Target, a single domain-containing protein from the mojavensis species complex: MPEQRSTKPRGSSPSNRCRSSGLIFTSLWLMLLLQLATKTEGYRAIIPIDEANPGKCIYRGDLLPEGINNGIPPCQRLTCNADGSILIEGCGKLRIDKCNRGERIYPSKPFPECCLLRYKCKRPDGVPFYIERNAAEGA

Starting binder: GEEVEFDIYLPKNFGKPIVEFYTSEGIKIGHIYYDEELNEPVIVLENEKELEKLKIKKIDVFFVQ

The two are predicted to dock like this:
Amino acid sequence: MPEQRSTKPRGSSPSNRCRSSGLIFTSLWLMLLLQLATKTEGYRAIIPIDEANPGKCIYRGDLLPEGINNGIPPCQRLTCNADGSILIEGCGKLRIDKCNRGERIYPSKPFPECCLLRYKCKRPDGVPFYIERNAAEGA
Amino acid sequence: GEEVEFDIYLPKNFGKPIVEFYTSEGIKIGHIYYDEELNEPVIVLENEKELEKLKIKKIDVFFVQ
């Protein structure tokens, strides 16, 4: 690669401009940061073109306008492509040791904000505490 | 907490084409189709070794009206 980029990940934004590391170190750190910053917790689904209705996005019996459609429960972002295919973006869920399975606390907000999970966890003293994770974008 | 689960919500697809699923990074999870002989959806997982490396332990698909 003749071009060298230092991609600034969201989780480590304060110091990236001071790096003078070689391309090899940059590439390794980018891979590690992509793993930490990626949306491994989210998913995408692709509904292909309906041959009976080309150029139209029909979802649950309704015609979707082309482009991004928010606010469609449960917590999803739907993109109607011009050819009539539909991209669905949705949340994942984490299993966290010593915690329950989590609950969506803003289920009516647009994706990805509706993916925020709140977990009830146990301390050794029995007092519960709570953890929040956004399960769409690698929070 | 390193294990990941997906709850995937799809519209009802009686006889519709294959729906493909991916992680948000674009790694293919698998696909789903409606088996008319069984009268139920069938989920086919692909790249199971890669999914295991990502700690993806459970994939549930829900068909919504």
């Amino acid at each position: 690669m003749p071009e060298q980029r230092s991609t600034k990940p969201r989780g480590s934004s304060p110091s990236n401009r001071c790096r003078s590391s070689g391309l090899i170190f940059t590439s390794l750190w980018l891979m590690l940061l992509l793993q930490l910053a990626t949306k491994t917790e989210g998913y995408r689904a692709i509904i292909p073109i309906d041959e009976a209705n080309p150029g139209k996005c029909i979802y649950r019996g309704d015609l979707l306008p082309e482009g991004i459609n928010n606010g469609i429960p449960p917590c999803q972002r739907l993109t109607c492509n011009a050819d009539g295919s539909i991209l669905i973006e949705g949340c994942g869920k984490l299993r966290i040791d010593k915690c329950n399975r989590g609950e969506r606390i803003y289920p009516s907000k647009p994706f990805p904000e509706c993916c925020l999970l709140r977990y009830k966890c146990k301390r050794p003293d029995g007092v519960p505490f709570y953890i929040e994770r956004n399960a769409a974008e690698g929070a | 907490g390193e294990e990941v689960e997906f709850d995937i919500y799809l519209p009802k697809n009686f006889g519709k084409p294959i729906v493909e699923f991916y992680t948000s990074e674009g790694i293919k999870i698998g696909h789903i189709y409606y088996d008319e002989e069984l009268n139920e959806p069938v989920i086919v997982l692909e790249n199971e070794k890669e999914l295991e490396k990502l700690k993806i332990k459970k994939i549930d698909v829900f068909f919504v009206q």

Every structure and outcome here reflects a computed view of the interface, not a laboratory measurement.

## Variant 1: P11L

Once P11L was introduced, the binder was predicted to bind far more loosely, and the mutation was dropped. Binder P11, in strand 1, had rested against target I47, Y59 and R60. The leucine variant could not be placed reliably, suggesting that this patch suits proline's compact ring or its fixed backbone.

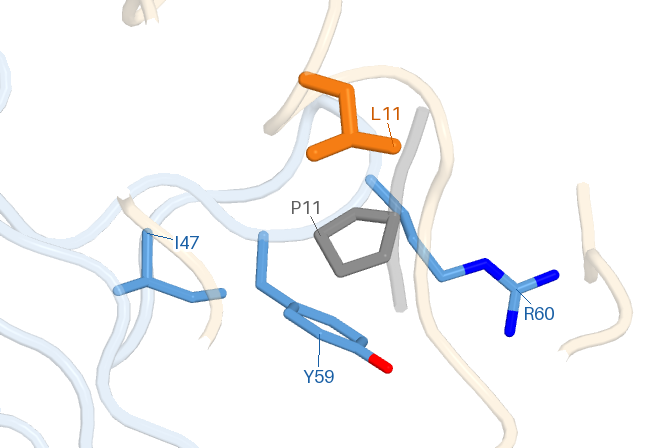
P11L overlaid on the parent pose near target I47, Y59 and R60, with the old side chain gray, the new one orange and target residues blue. These views use one predicted model apiece and draw its polar contacts as dashes; some don't hold up in repeat predictions, and the text doesn't count them.

## Variant 2: D7E

With D7E, predicted binding ranked alongside that of the parent sequence, which was retained. Lengthening this strand 1 acid exchanged a salt bridge to target K93 for a backbone hydrogen bond with target Y43, while binder S24 gained one with target R44. The gains and loss may have cancelled.

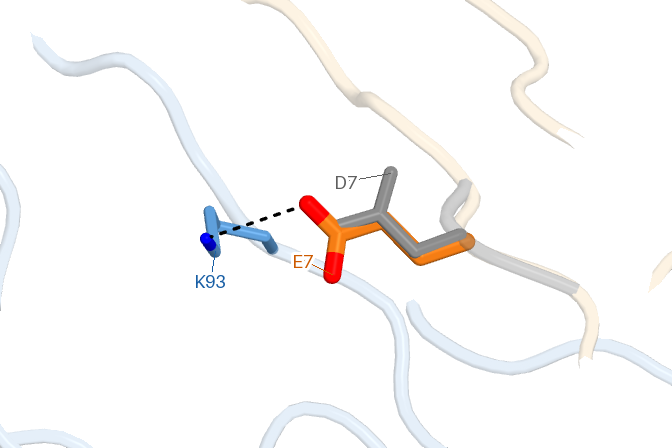
D7E near target K93, with the old binder overlaid on the new pose.

## Variant 3: V64F

The prediction was that V64F left binding about unchanged, so valine stayed. In strand 5, phenylalanine kept the contact with target R60 and also reached P74, and binder S24 again bonded to target R44. The extra contact brought no evident benefit.

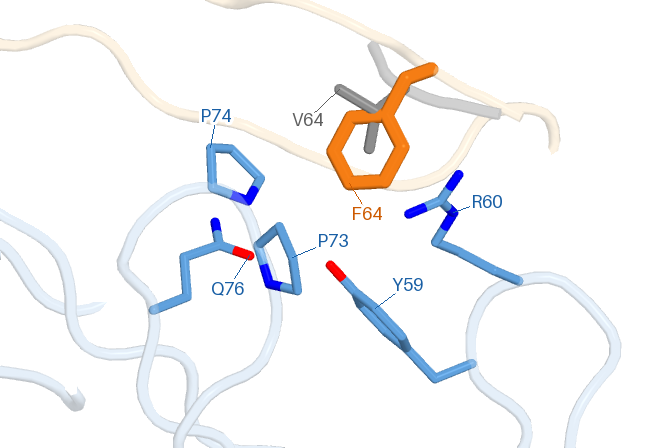
V64F beside target R60, P73 and P74.

## Variant 4: T23W

With T23W, the modelled binder held the target far less firmly, and the mutation was discarded. Binder T23, in strand 2, had only grazed target G42, Y43 and R44. No dependable complex emerged with tryptophan, whose bulk may have disrupted the backbone pairing made by binder Y22 and S24 on either side.

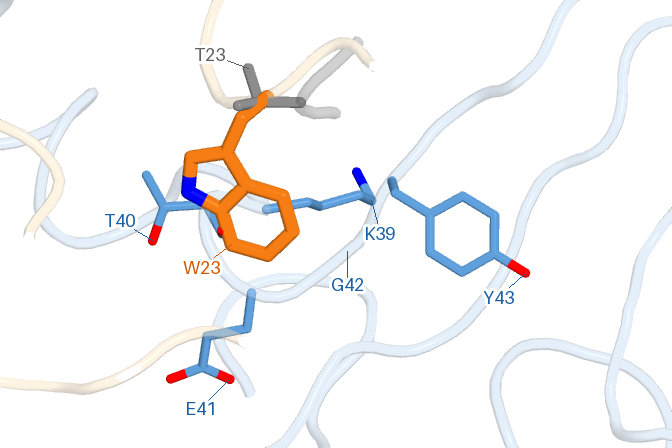
T23W overlaid on the parent pose near target K39 through Y43.

## Variant 5: V4I/K16P

Overall, V4I/K16P moved predicted binding neither up nor down, and neither mutation was kept. In strand 1, valine had brushed target T40, E41, K93 and L94, whereas isoleucine settled against E41. Binder loop position 16 made no lasting target contact as either residue.

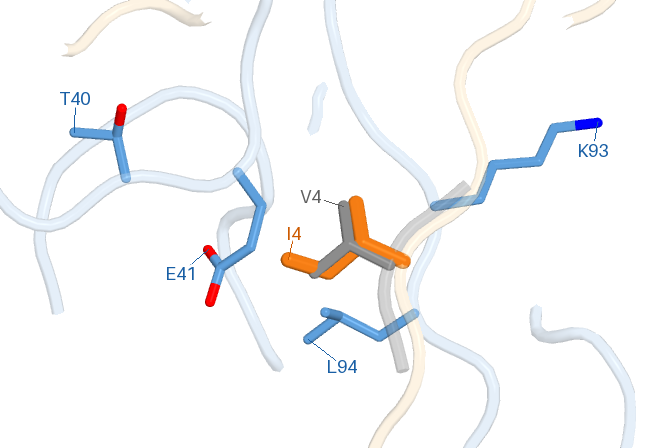
V4I among target T40, E41, K93 and L94.

## Variant 6: D7E/Y9Q/F21Y

For D7E/Y9Q/F21Y, computed binding deteriorated sharply, and the parent sequence stood. Binder D7 had paired with target K93, Y9 had lain against target P74, and F21 against target A45. The variant had no reliable placement. Since D7E alone was neutral, suspicion fell on losing the ring at 9 or adding a hydroxyl at 21, though neither was isolated.

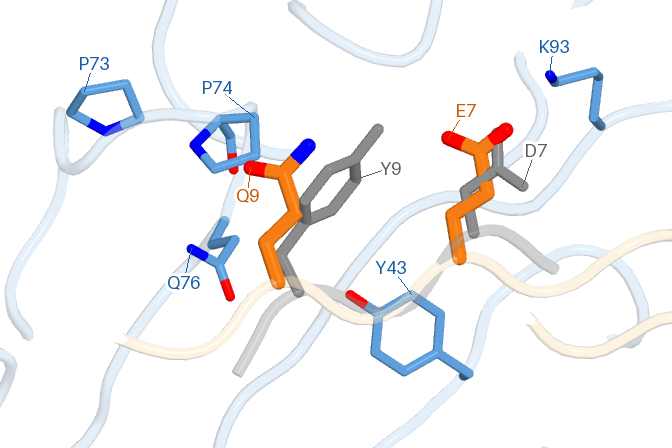
D7E and Y9Q overlaid on the parent pose near target Y43, P74, Q76 and K93.

## Variant 7: V4L

Once V4L was made, the binder was predicted to bind more tightly, and this became the parent sequence. Where valine had made glancing contact, leucine packed against target E41, G92 and L94, and the binder shifted position. Its longer hydrophobic side chain plausibly reached surface that valine could not, although the shift may also have contributed.

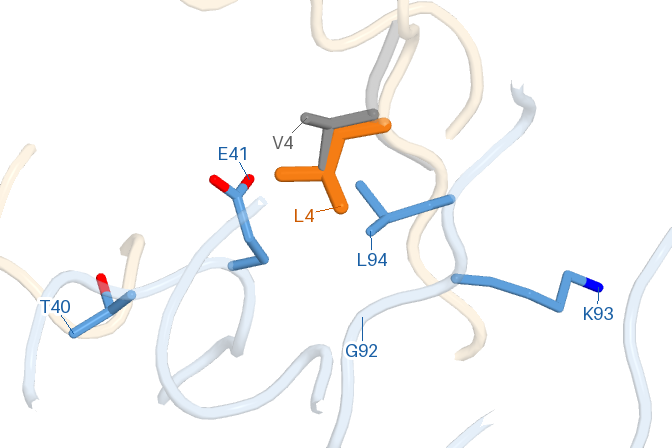
V4L among target E41, G92 and L94.

## Variant 8: E3P/Y22F

With E3P/Y22F, the binder ranked above the parent sequence in predicted binding, and both mutations were carried forward. Binder position 3 kept its backbone pairing with target R95. Position 22 kept its pairing with target R44 and its packing against I46, so those contacts did not need the hydroxyl.

Elsewhere, binder E2 met target L94 and binder Y9 gained a hydrogen bond with target Y43. However, binder G1 lost its bonds to target D97, and binder K57 approached the like-charged target R95. Neither mutation could be credited alone.

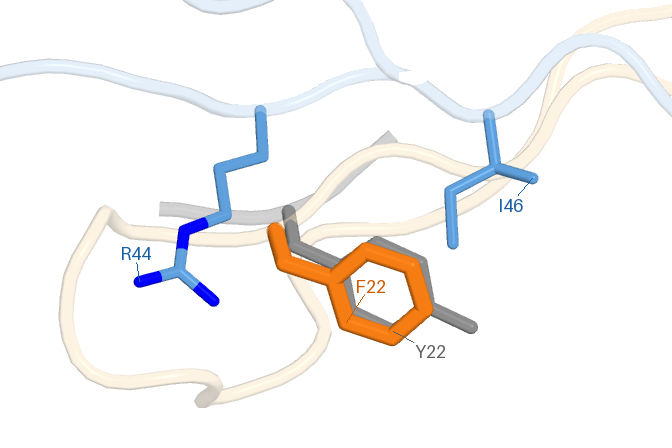
Y22F beside target R44 and I46.

## Variant 9: E5K/V64L

The prediction was that E5K/V64L greatly weakened binding, and both were dropped. Binder E5, in strand 1, had paired with the backbone of target K93 and formed a salt bridge with R95, while binder V64 touched target R60. No convincing complex remained. Placing a positive charge beside two basic target residues seemed the likelier cause, particularly as position 64 had tolerated phenylalanine.

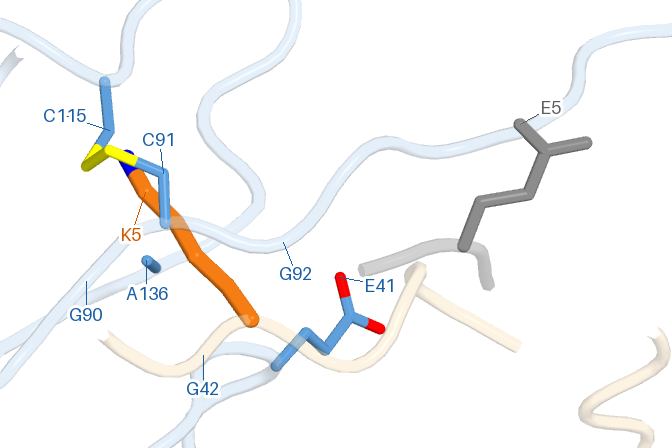
E5K overlaid on the parent pose near target E41, G42, C91 and G92.

## Variant 10: E20Q/F22Q/V64I

With E20Q/F22Q/V64I, the modelled binder held the target much less firmly, and the set was rejected. Binder E20 and F22 had paired with the backbone of target I46 and R44, respectively, and binder V64 had contacted target R60. The variant's placement was uncertain. Glutamine can make the same backbone bonds, so losing the aromatic cover over target I46 was a plausible but untested explanation.

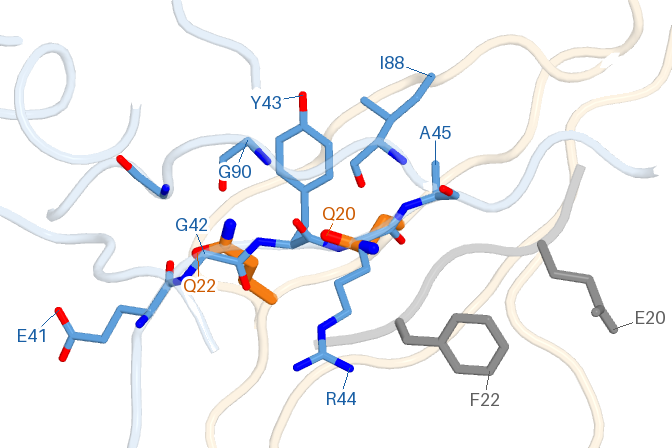
E20Q and F22Q overlaid on the parent pose near target Y43, R44 and A45.

## Variant 11: L4K/Y9F/F22Y

Together, L4K/Y9F/F22Y pushed predicted binding steeply downward, and none was kept. Binder L4 had packed against target E41, K93 and L94, and binder Y9 had touched target P74 while hydrogen bonding with Y43 and Q76. No trustworthy arrangement was found for the variant. Tyrosine at 22 had been accommodated earlier, which pointed toward the new charge near target K93, the lost hydroxyl at 9, or both.

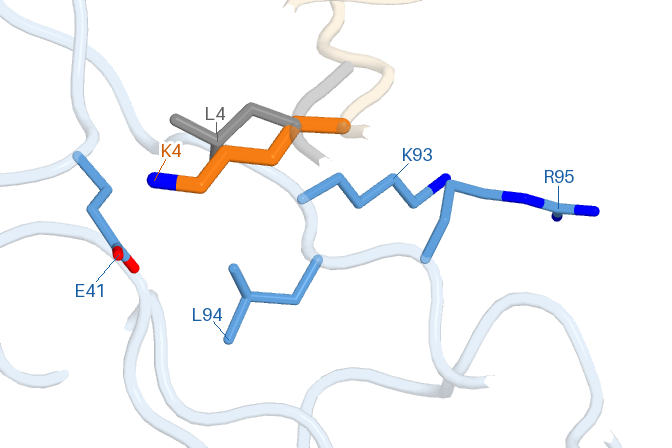
L4K overlaid on the parent pose near target E41, K93, L94 and R95.

## Variant 12: P17K

For P17K, computed binding improved, and the mutation joined the parent sequence. Proline in this binder loop had touched only target P48. Lysine reached I47, P48 and D50 as the binder shifted. A long, flexible side chain with a positive tip probably suited this nonpolar stretch ending in an acid, although no salt bridge was seen.

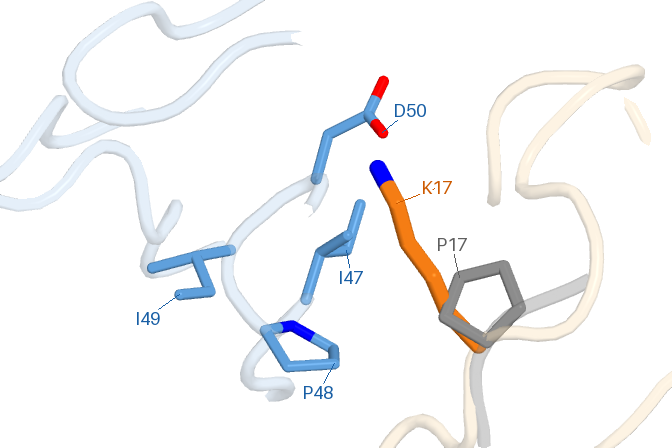
P17K beside target I47, P48, I49 and D50.

## Variant 13: P3E/F21V/E48V

Once P3E/F21V/E48V was introduced, the binder was expected to bind more tightly, and all three were retained. The restored E3 still paired with target R95, binder G1 regained its bonds to target D97, and binder E2 moved from target L94 to I96. Binder V21 only skimmed target R44 and A45, while position 48, in the binder's helix, had no steady target contact. A better seated N-terminus may have outweighed the lighter packing at 21, but the contributions were not separated.

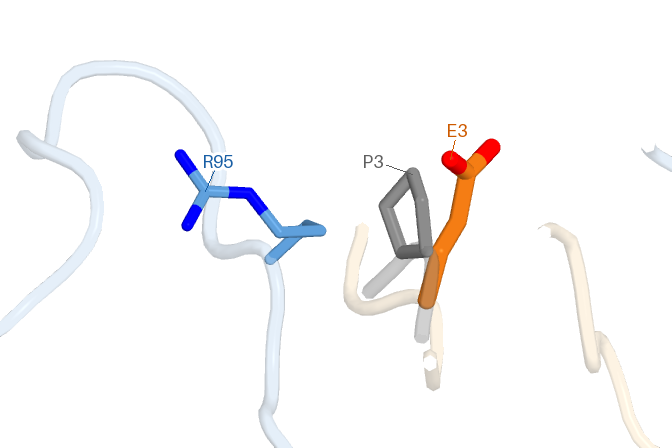
P3E beside target R95.

## Variant 14: L4I

With L4I, predicted binding ranked level with the parent sequence, so leucine stayed. Leucine had packed against target E41 and G92, whereas isoleucine merely brushed E41, K93 and L94. Close packing here was apparently dispensable in this background, a reason not to explain V4L by reach alone.

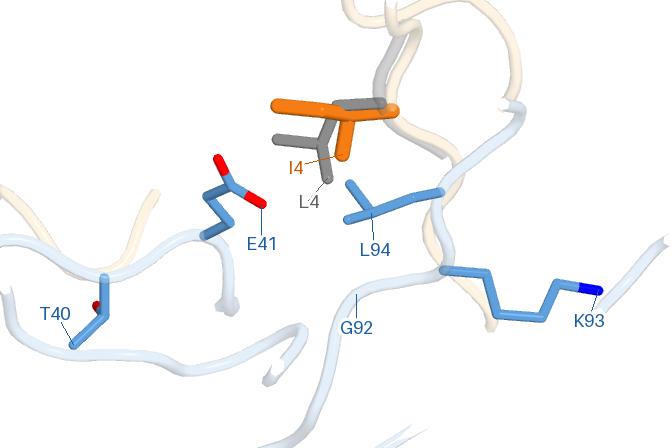
L4I among target E41, G92, K93 and L94.

## Variant 15: K57R

The prediction was that K57R left binding much as it was, and it was not adopted. The swap preserved the positive charge in a binder loop, and neither side chain engaged the target consistently.

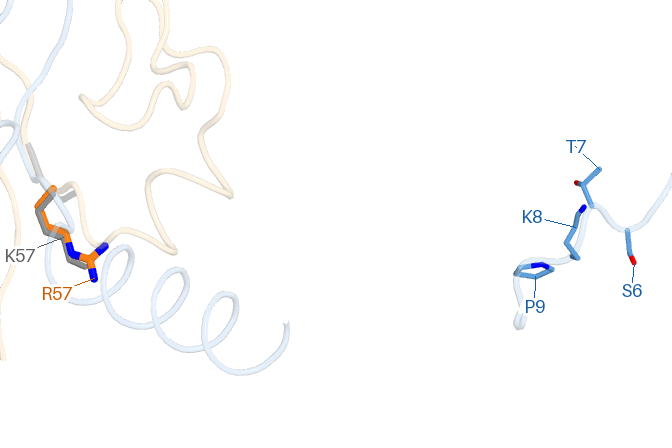
K57R with target S6, T7, K8 and P9.

## Variant 16: I43S

With I43S, the modelled binder held the target less firmly, so isoleucine remained. Neither residue at this strand 4 position had steady target contact, yet binder Y9 lost its hydrogen bond with target Y43 and binder P11 lost its packing against target I47. A small polar residue may have weakened the fold supporting strand 1.

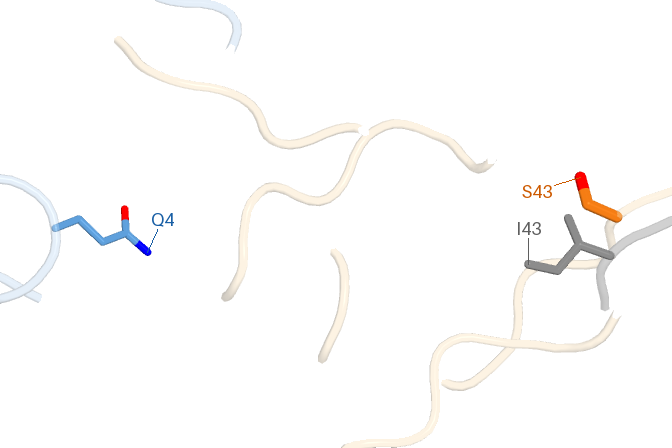
I43S with target Q4.

## Variant 17: V61S

On balance, V61S did not move predicted binding, and it was left out. This strand 5 position lacked persistent target contact before and after. Binder D7 gained a backbone hydrogen bond with target Y43, to no apparent advantage.

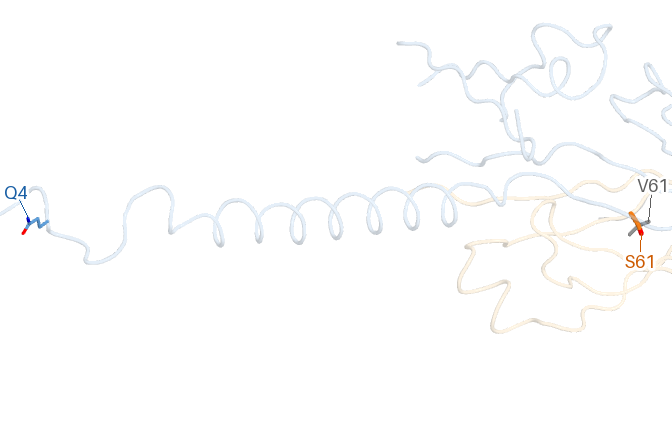
V61S with target Q4.

## The resulting design and what the target favors

Variant 13 was the best design, with predicted binding far above the start and a confidently modelled interface. It carried V4L/P17K/F21V/Y22F/E48V, position 3 having returned to glutamate.

Final binder: GEELEFDIYLPKNFGKKIVEVFTSEGIKIGHIYYDEELNEPVIVLENVKELEKLKIKKIDVFFVQ

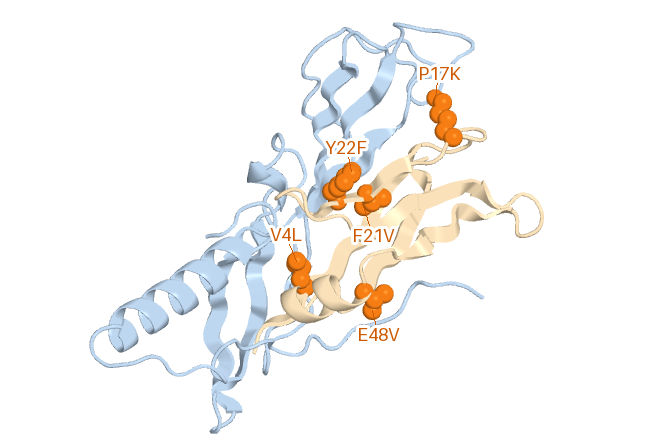
The final complex, with the target pale blue, the binder pale orange and side chains that differ from the start as orange spheres.

The predictions favored two binder strands paired with the target's backbone. G1, E3 and E5 ran along target D97, R95 and K93, while E20, F22 and S24 ran along target I46, R44 and G42.

On that frame, they favored an aliphatic residue at binder position 4 (leucine, later matched by isoleucine), proline at 11, and lysine at 17 near target P48 and D50. Aromatics at 9 and 22 covered target P74 and I46, though the evidence for needing them came from combined mutations. Acids at 2, 5 and 7 faced target R133, R95 and K93. Binder F6 and I8 against target Y43, and V19 against target A45 and I47, supplied hydrophobic packing but were never varied. Position 21 accommodated valine, and extra bulk at 64 added nothing evident.

The predictions argued against leucine at 11, tryptophan at 23 and serine in place of binder I43, even though that residue lay outside the interface. Less certainly, they also disfavored positive charge at 4 or 5 and glutamine at 9 or 22.